Scientist: The target is a DUF2197 domain-containing protein from Eubacterium: MKKMNSKGKYEIFCHKCGKKMQMTNGIVTEGIIRLQGKWGYFSNKDLQMHTMDLCEECYDSITTLFKYPVDVTEYISVEDDYYTLEQV

The starting nanobody, numbered sequentially, is: QVQLQESGGGLVQAGGSLRLSCAASGRTIRNYYLGWYRQAPGKERELVATIDINGNTEYADSVRGRFTIARDNAKNTVYLQMNSLNPEDTAVYYCNALDVNKLDPEDDVYWGQGTQVTVSS

Folding the sequences together gives this model.
Amino acid sequence: MKKMNSKGKYEIFCHKCGKKMQMTNGIVTEGIIRLQGKWGYFSNKDLQMHTMDLCEECYDSITTLFKYPVDVTEYISVEDDYYTLEQV
Amino acid sequence: QVQLQESGGGLVQAGGSLRLSCAASGRTIRNYYLGWYRQAPGKERELVATIDINGNTEYADSVRGRFTIARDNAKNTVYLQMNSLNPEDTAVYYCNALDVNKLDPEDDVYWGQGTQVTVSS
Repeated sequence: MKKMNSKGKYEIFCHKCGKKMQMTNGIVTEGIIRLQGKWGYFSNKDLQMHTMDLCEECYDSITTLFKYPVDVTEYISVEDDYYTLEQV
Repeated sequence: QVQLQESGGGLVQAGGSLRLSCAASGRTIRNYYLGWYRQAPGKERELVATIDINGNTEYADSVRGRFTIARDNAKNTVYLQMNSLNPEDTAVYYCNALDVNKLDPEDDVYWGQGTQVTVSS
């Protein structure tokens, strides 16, 4: 959950537990995931985009309850991709 | 992507009223968390009022009951009605917009240029 605080500074909170994420120079310095999804025609939430921020602990607390484990693949960071894997 | 322009500032006597406007361009403000901040000389910028996408408002204690924030999504504008002004309200007032859905922290916060409010005793 993104918010500007009373001093006009950027803050991010976990949507589930309300933890204020640790930040340095506008960058979150601990584990966080942002999940976004658009609901489609057959949903009661059609035309809505939902966004949530979860700390790592809350993400694990939810995903360990899944019938099927989350699919995990590796990715190359945007900076690595920018310097190493330019595809021109 | 969002450009914010404040207006309606000026000189007013204590006890008077002003209405600030912040016109947005480039994108609709419908999905934005909106706010007014102020900064007096030698002080840090401080919250005045905020309004979320659902119209829920929050006020600094120093302005509660005197100031009212409102949004007009059709006019792409946010307002600050300031009543019962006192000299301590003298500051530059800034409009702020936060895109709650954008993933780029360098491009999800927008500030206006500010408008001066001066309250004479």

Colleague: All structures and effects on binding here are computed predictions, not measurements.

Scientist: The first design changes the nanobody's N to D at position 56 in CDR2, plus L to A at 98, K to G at 102 and L to F at 103 in CDR3. What happens?

Colleague: It underperforms the start in silico. Neither has a reliable placement on the target, so contacts cannot explain the difference. The start remains the baseline.

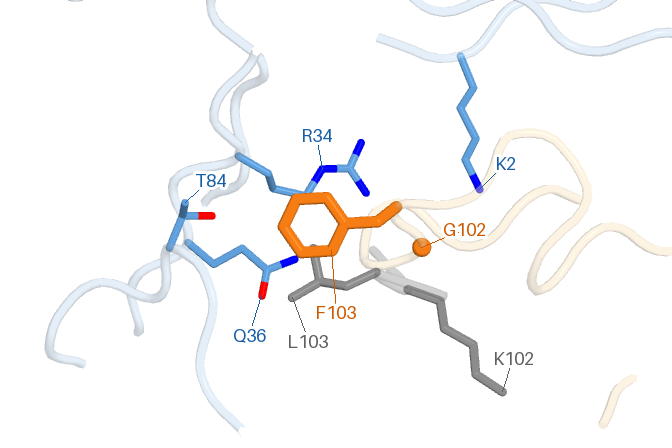
The edits L to F at 103 and K to G at 102 near target K2, R34 and Q36, with old side chains gray, new ones orange and target residues blue. Dashes in these pictures mark polar contacts in a single prediction; a bond that most other predictions lack is treated as absent in the text.

Scientist: What about I to T at position 53 in CDR2, with N to S at 101, P to Y at 105 and D to V at 108 in CDR3?

Colleague: Predicted affinity increases, making this the baseline. A defined pose emerges: the binder's Y105 rests against target I12, I32, R34 and D53, and hydrogen-bonds to D53 and the R34 backbone. Binder S101 forms a backbone hydrogen bond with target Q36, while T53 and V108 find no consistent partner. Tyrosine's ring and hydroxyl plausibly suit this partly greasy, partly polar patch, though no edit is tested alone.

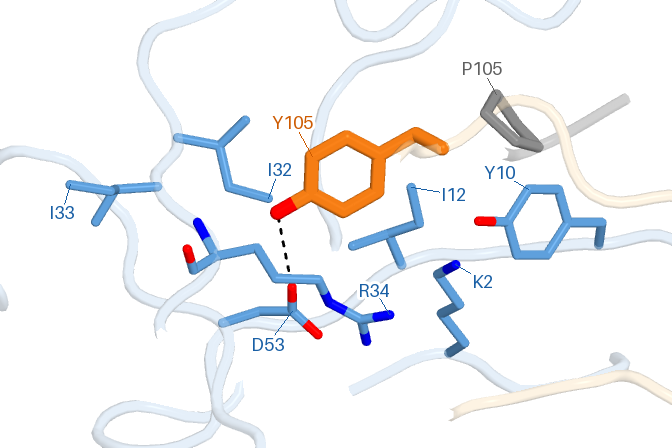
P to Y at 105, with target I12, I32, R34 and D53.

Scientist: And D to L at position 99 with K to S at 102, both in CDR3?

Colleague: The modelled interaction gets much weaker, and the pose becomes uncertain. In the baseline, binder D99 only grazes target K2, and binder K102 makes a backbone hydrogen bond with target R34. Serine could keep that bond, so the contacts leave the loss unexplained.

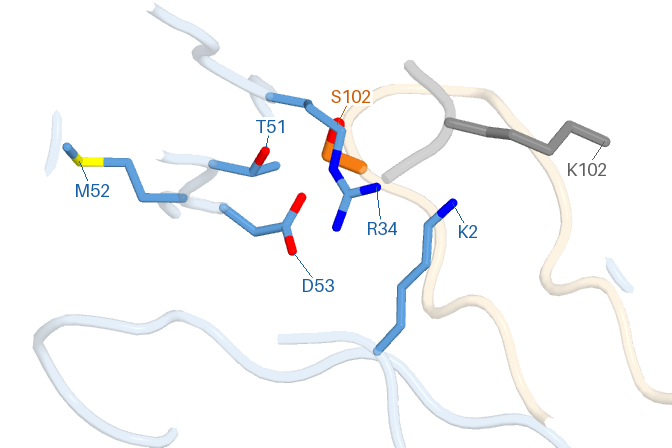
K to S at 102, overlaid on the baseline pose near target K2, R34 and D53.

Scientist: Next, E to S at position 58 in CDR2 and S to A at 101?

Colleague: The modelled interface improves greatly, and both edits join the baseline. Binder position 58 gives up its salt bridge to target K3, while A101 keeps the backbone bond to target Q36. Binder Y33 leaves target K3 and M4, V108 and V109 replace D107 against target Y10, and D99 gains a backbone bond to target K2. The loop seems to settle differently, and either edit could be responsible.

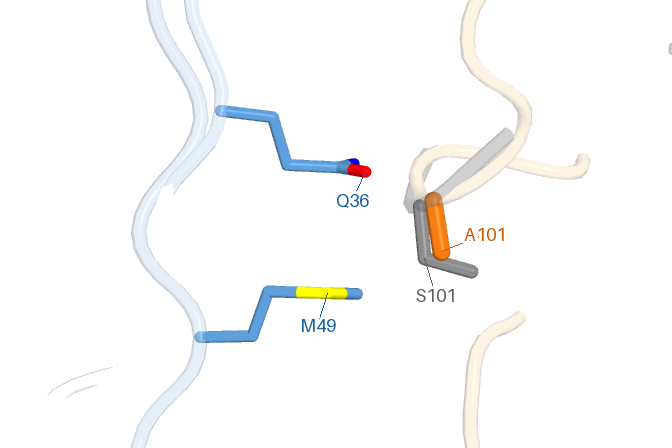
S to A at 101, beside target Q36 and M49.

Scientist: How about A to S at position 101, with E to D at 106 in CDR3?

Colleague: Predicted affinity decreases sharply, with no dependable pose left. Binder A101 had its bond to target Q36, and E106 merely brushed the target loop at G26 and I27. Serine at 101 allowed a pose earlier, so it cannot simply be blamed.

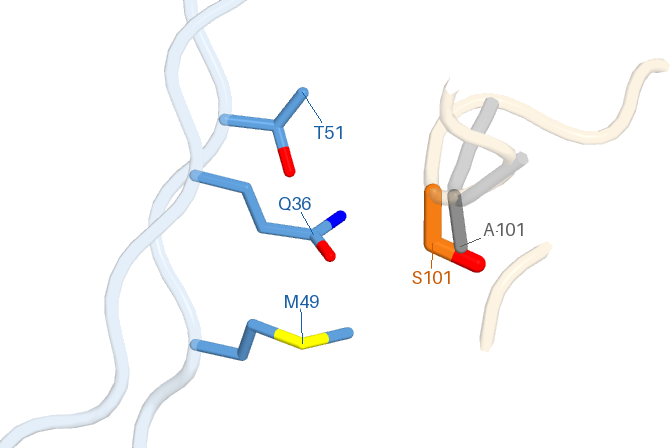
A to S at 101, near target Q36, M49 and T51.

Scientist: Suppose E to D at position 106 comes with S to E at 58?

Colleague: That pair is strongly disfavored by the calculation. Binder E58 regains the salt bridge to target K3, and Y33 returns to target K3 and M4. However, the shorter D106 has no lasting contact, binder Y105 leaves target K2, and V108 leaves target Y10. The salt bridge apparently cannot offset the other changes.

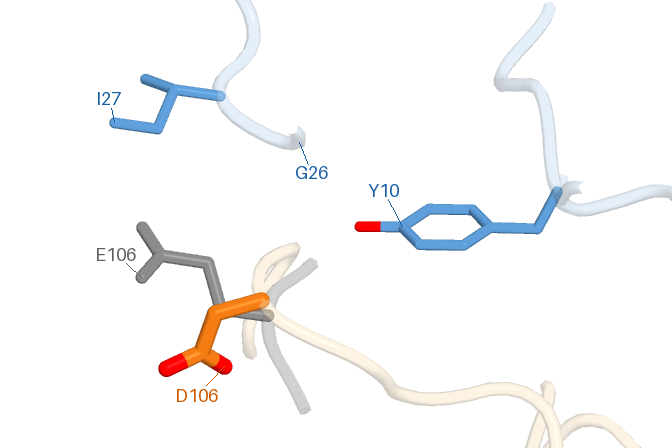
E to D at 106, near target Y10, G26 and I27.

Scientist: What do A to N at position 101 and Y to P at 105 do?

Colleague: The modelled interface deteriorates severely, leaving no reliable pose. Baseline Y105 lies against target K2, I12, V28, I32, R34 and D53, hydrogen-bonding to D53 and, through backbone, to Y10. Proline lacks both its reach and its hydrogen-bond donors, a plausible cost, though the larger residue at 101 may contribute.

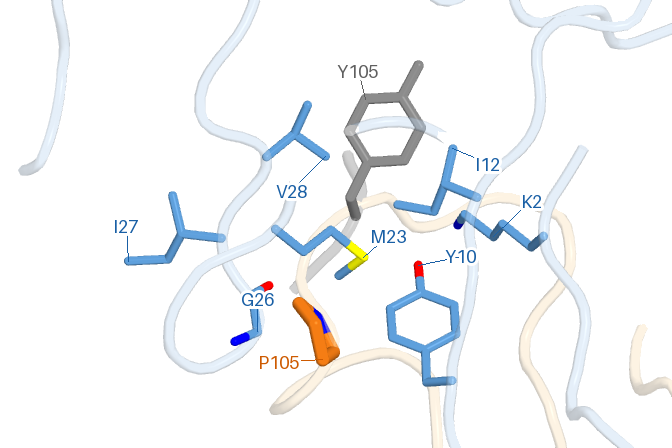
Y to P at 105, overlaid on the baseline pose near target K2, Y10, I12 and V28.

Scientist: And L to V at position 98 with Y to N at 105?

Colleague: This design underperforms badly in silico and cannot be placed confidently. Binder L98 nestled among target K2, K3, M4 and Y10, which the shorter valine may struggle to span. Asparagine can hydrogen-bond, but lacks the ring that covered the target's hydrophobic residues.

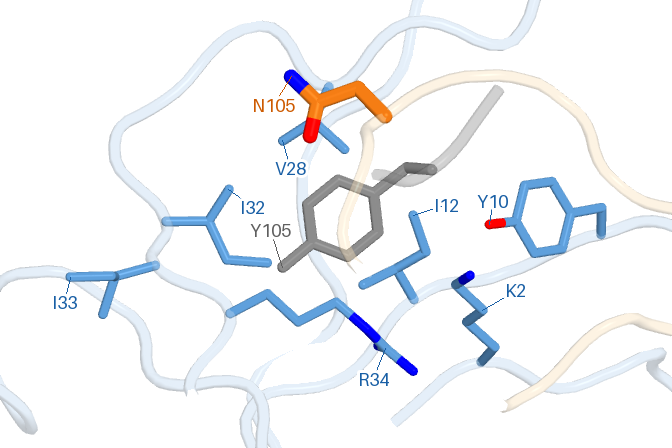
Y to N at 105, overlaid on the baseline pose near target I12, V28, I32 and R34.

Scientist: Then L to Y at position 103 and Y to E at 105?

Colleague: Predicted affinity decreases steeply, and the pose is unresolved. Binder L103 leaned on target Q36, where tyrosine adds bulk. Glutamate at 105 would bring negative charge near target D53 and a hydrophobic patch, probably a poor match.

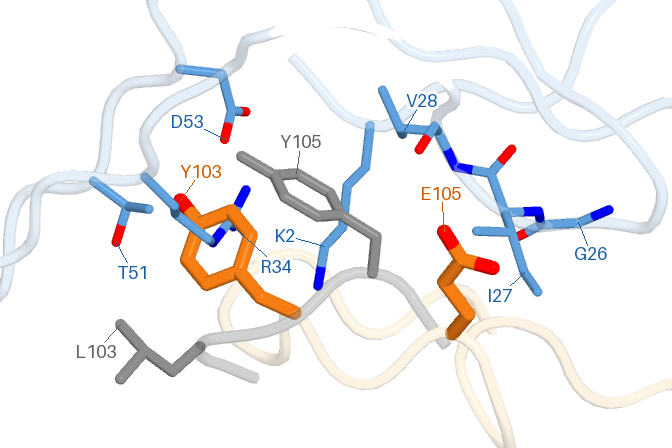
Y to E at 105 and L to Y at 103, overlaid on the baseline pose near target V28, R34 and D53.

Scientist: What of L to P at position 98 with E to I at 106?

Colleague: The modelled interaction gets far weaker, without a trustworthy pose. Proline could disturb both L98's packing around target M4 and the backbone beside it. Binder E106 made little contact, but its replacement may matter too.

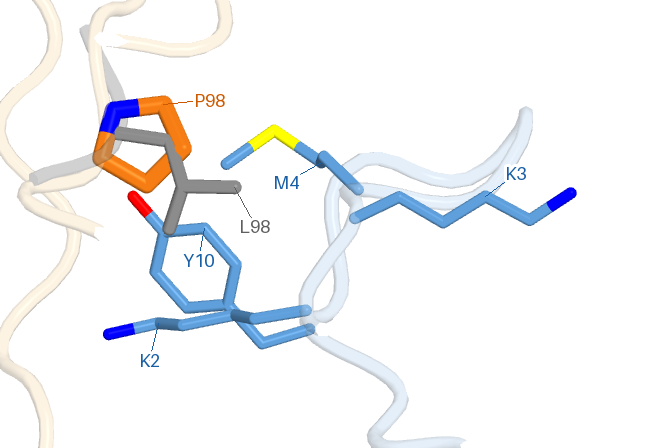
L to P at 98, with target K2, K3, M4 and Y10.

Scientist: Consider these CDR3 edits together: N to T at position 96, L to K at 103, E to L at 106 and V to I at 108.

Colleague: They are heavily disfavored by the calculation, and no clear pose remains. Binder N96 sat against target M4, L103 against Q36 and V108 against Y10. Lysine near target R34 might be repelled, but the cause cannot be singled out.

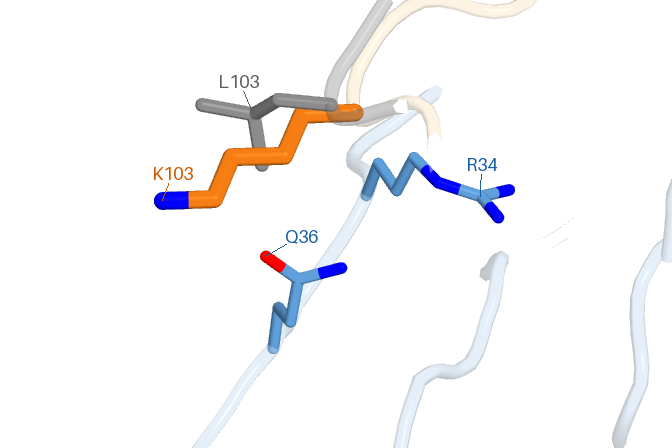
L to K at 103, overlaid on the baseline pose beside target R34 and Q36.

Scientist: How does Y to D at position 33 in CDR1 fare with S to E at 58?

Colleague: It outperforms the baseline in silico and replaces it. Binder E58 restores the salt bridge to target K3. Y33 had no stable contact, and D33 lightly touches target K2, so acidic residues may suit these lysines. Earlier designs with E58 had Y33 against target K3 and M4, so removing the ring may let that bridge coexist with the CDR3 packing.

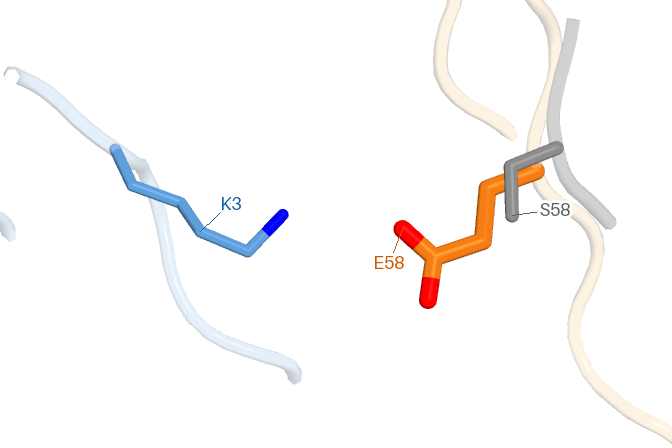
S to E at 58, with target K3.

Scientist: Now N to Y at position 96 and D to A at 99?

Colleague: Predicted affinity decreases substantially. Binder Y96 still meets target M4, but A99 loses the backbone bond to target K2. Binder L98 leaves target Y10, and V100 and D104 lose backbone bonds to target R34 and K2. New contacts from binder Y37 and L103 apparently do not compensate for the shifted loop.

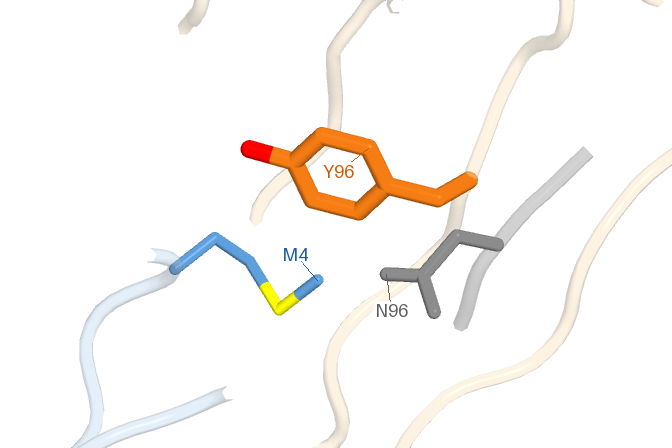
N to Y at 96, with target M4.

Scientist: What follows from A to Y at position 101 and V to G at 109 in CDR3?

Colleague: The modelled interface deteriorates markedly, and the placement becomes unreliable. Tyrosine may crowd the spot where binder A101 bonded to target Q36, while glycine removes the side chain that covered target M4 and Y10.

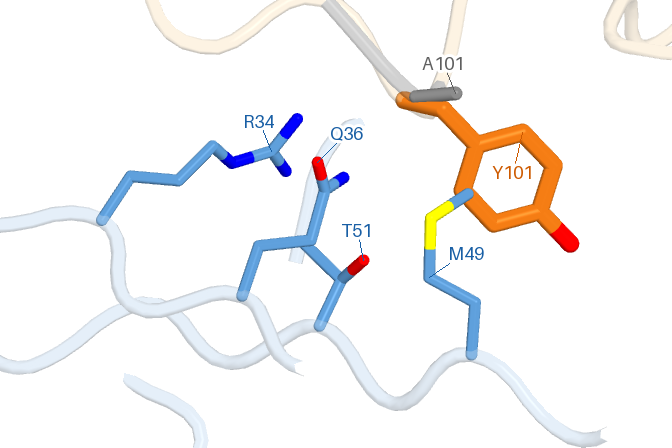
A to Y at 101, near target R34, Q36, M49 and T51.

Scientist: And V to Y at position 100 with Y to V at 105?

Colleague: Swapping them makes the modelled interaction much weaker, with no convincing pose. Binder V100 held target R34 through a backbone bond, which needs no ring. Valine at 105 is hydrophobic, but lacks tyrosine's breadth and its hydroxyl for target D53.

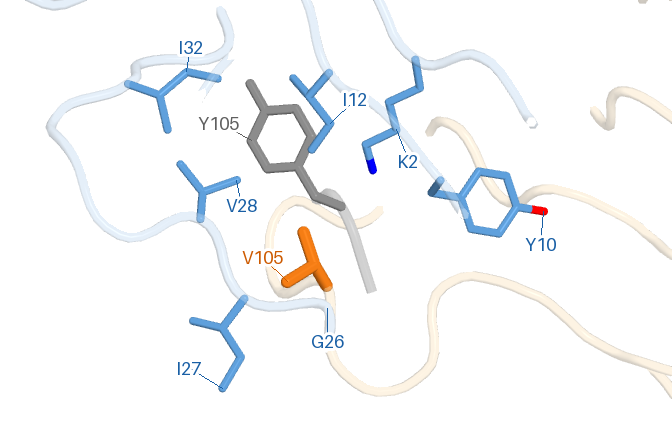
Y to V at 105, near target Y10, I12, V28 and I32.

Scientist: What about N to T at position 96, L to P at 98, L to V at 103 and Y to R at 105?

Colleague: The combination underperforms by a wide margin in silico and has no settled pose. It alters residues that packed on target M4, Y10, Q36 and I32 all at once. Arginine might pair with target D53, but would also approach the positive K2 and R34.

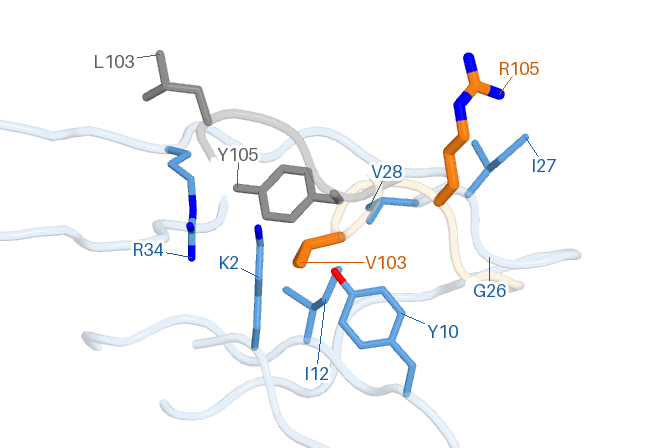
Y to R at 105 and L to V at 103, overlaid on the baseline pose near target K2, Y10 and R34.

Scientist: And A to T at position 101 with Y to M at 105?

Colleague: Predicted affinity decreases greatly. Binder T101 keeps the bond to target Q36 and adds packing on M49, but M105 only skims target G26 and V28. Binder N96 leaves target M4, and V100 and D104 lose their backbone bonds, despite gains by Y37, L103 and W111. A flexible hydrophobic chain seems a poor substitute for tyrosine, although threonine may share responsibility.

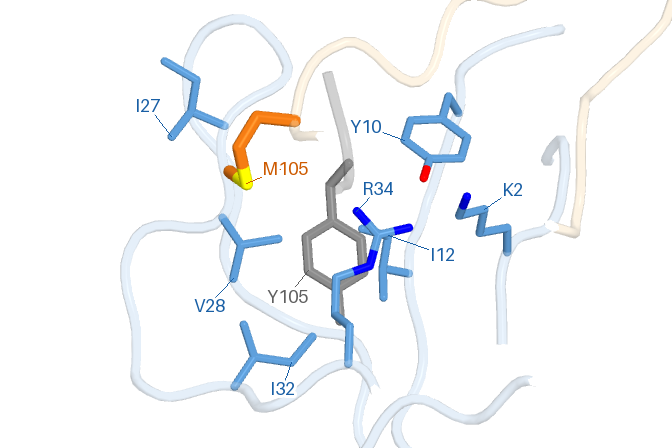
Y to M at 105, with target I12, V28, I32 and R34.

Scientist: Which design comes out best overall?

Colleague: The baseline carrying D33, T53, A101, Y105 and V108, with the original E58 restored. Its modelled interface is confident and greatly improved over the start: QVQLQESGGGLVQAGGSLRLSCAASGRTIRNYDLGWYRQAPGKERELVATIDTNGNTEYADSVRGRFTIARDNAKNTVYLQMNSLNPEDTAVYYCNALDVAKLDYEDVVYWGQGTQVTVSS

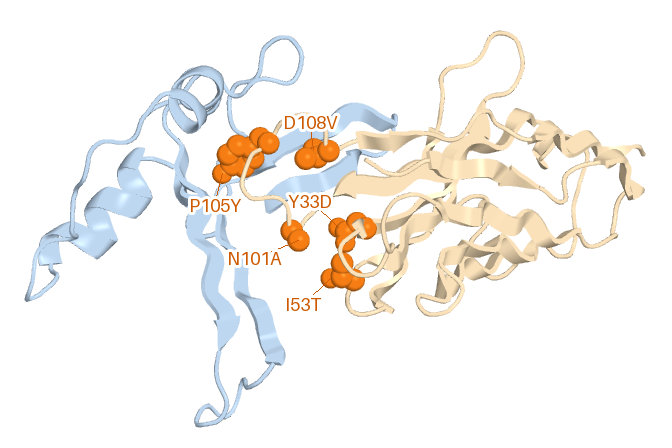
The final complex, with the target pale blue, the binder pale orange and side chains that differ from the start as orange spheres.

Scientist: So what does this target want from a binder?

Colleague: The predictions favor a CDR3 that hydrogen-bonds through backbone to the target's strands: binder 99, 102 and 104 to K2, 100 and 102 to R34, and 101 to Q36. They favor tyrosine at 105, covering target I12, V28 and I32 while bonding to D53, and a small alanine at 101. Aliphatic L98, V108 and V109, together with N96, cover target M4 and Y10, and L103 rests on Q36.

Outside CDR3, binder E58, accompanied by D33, pairs with target K3, and framework E44 pairs with K7. Framework Y37, L47 and W111 hold the target's stretch from N5 to G8.

The predictions disfavor designs that replace Y105 or L98, enlarge 96 or 101, or change even the lightly engaged E106. Those edits always came with others, so each warning is an inference.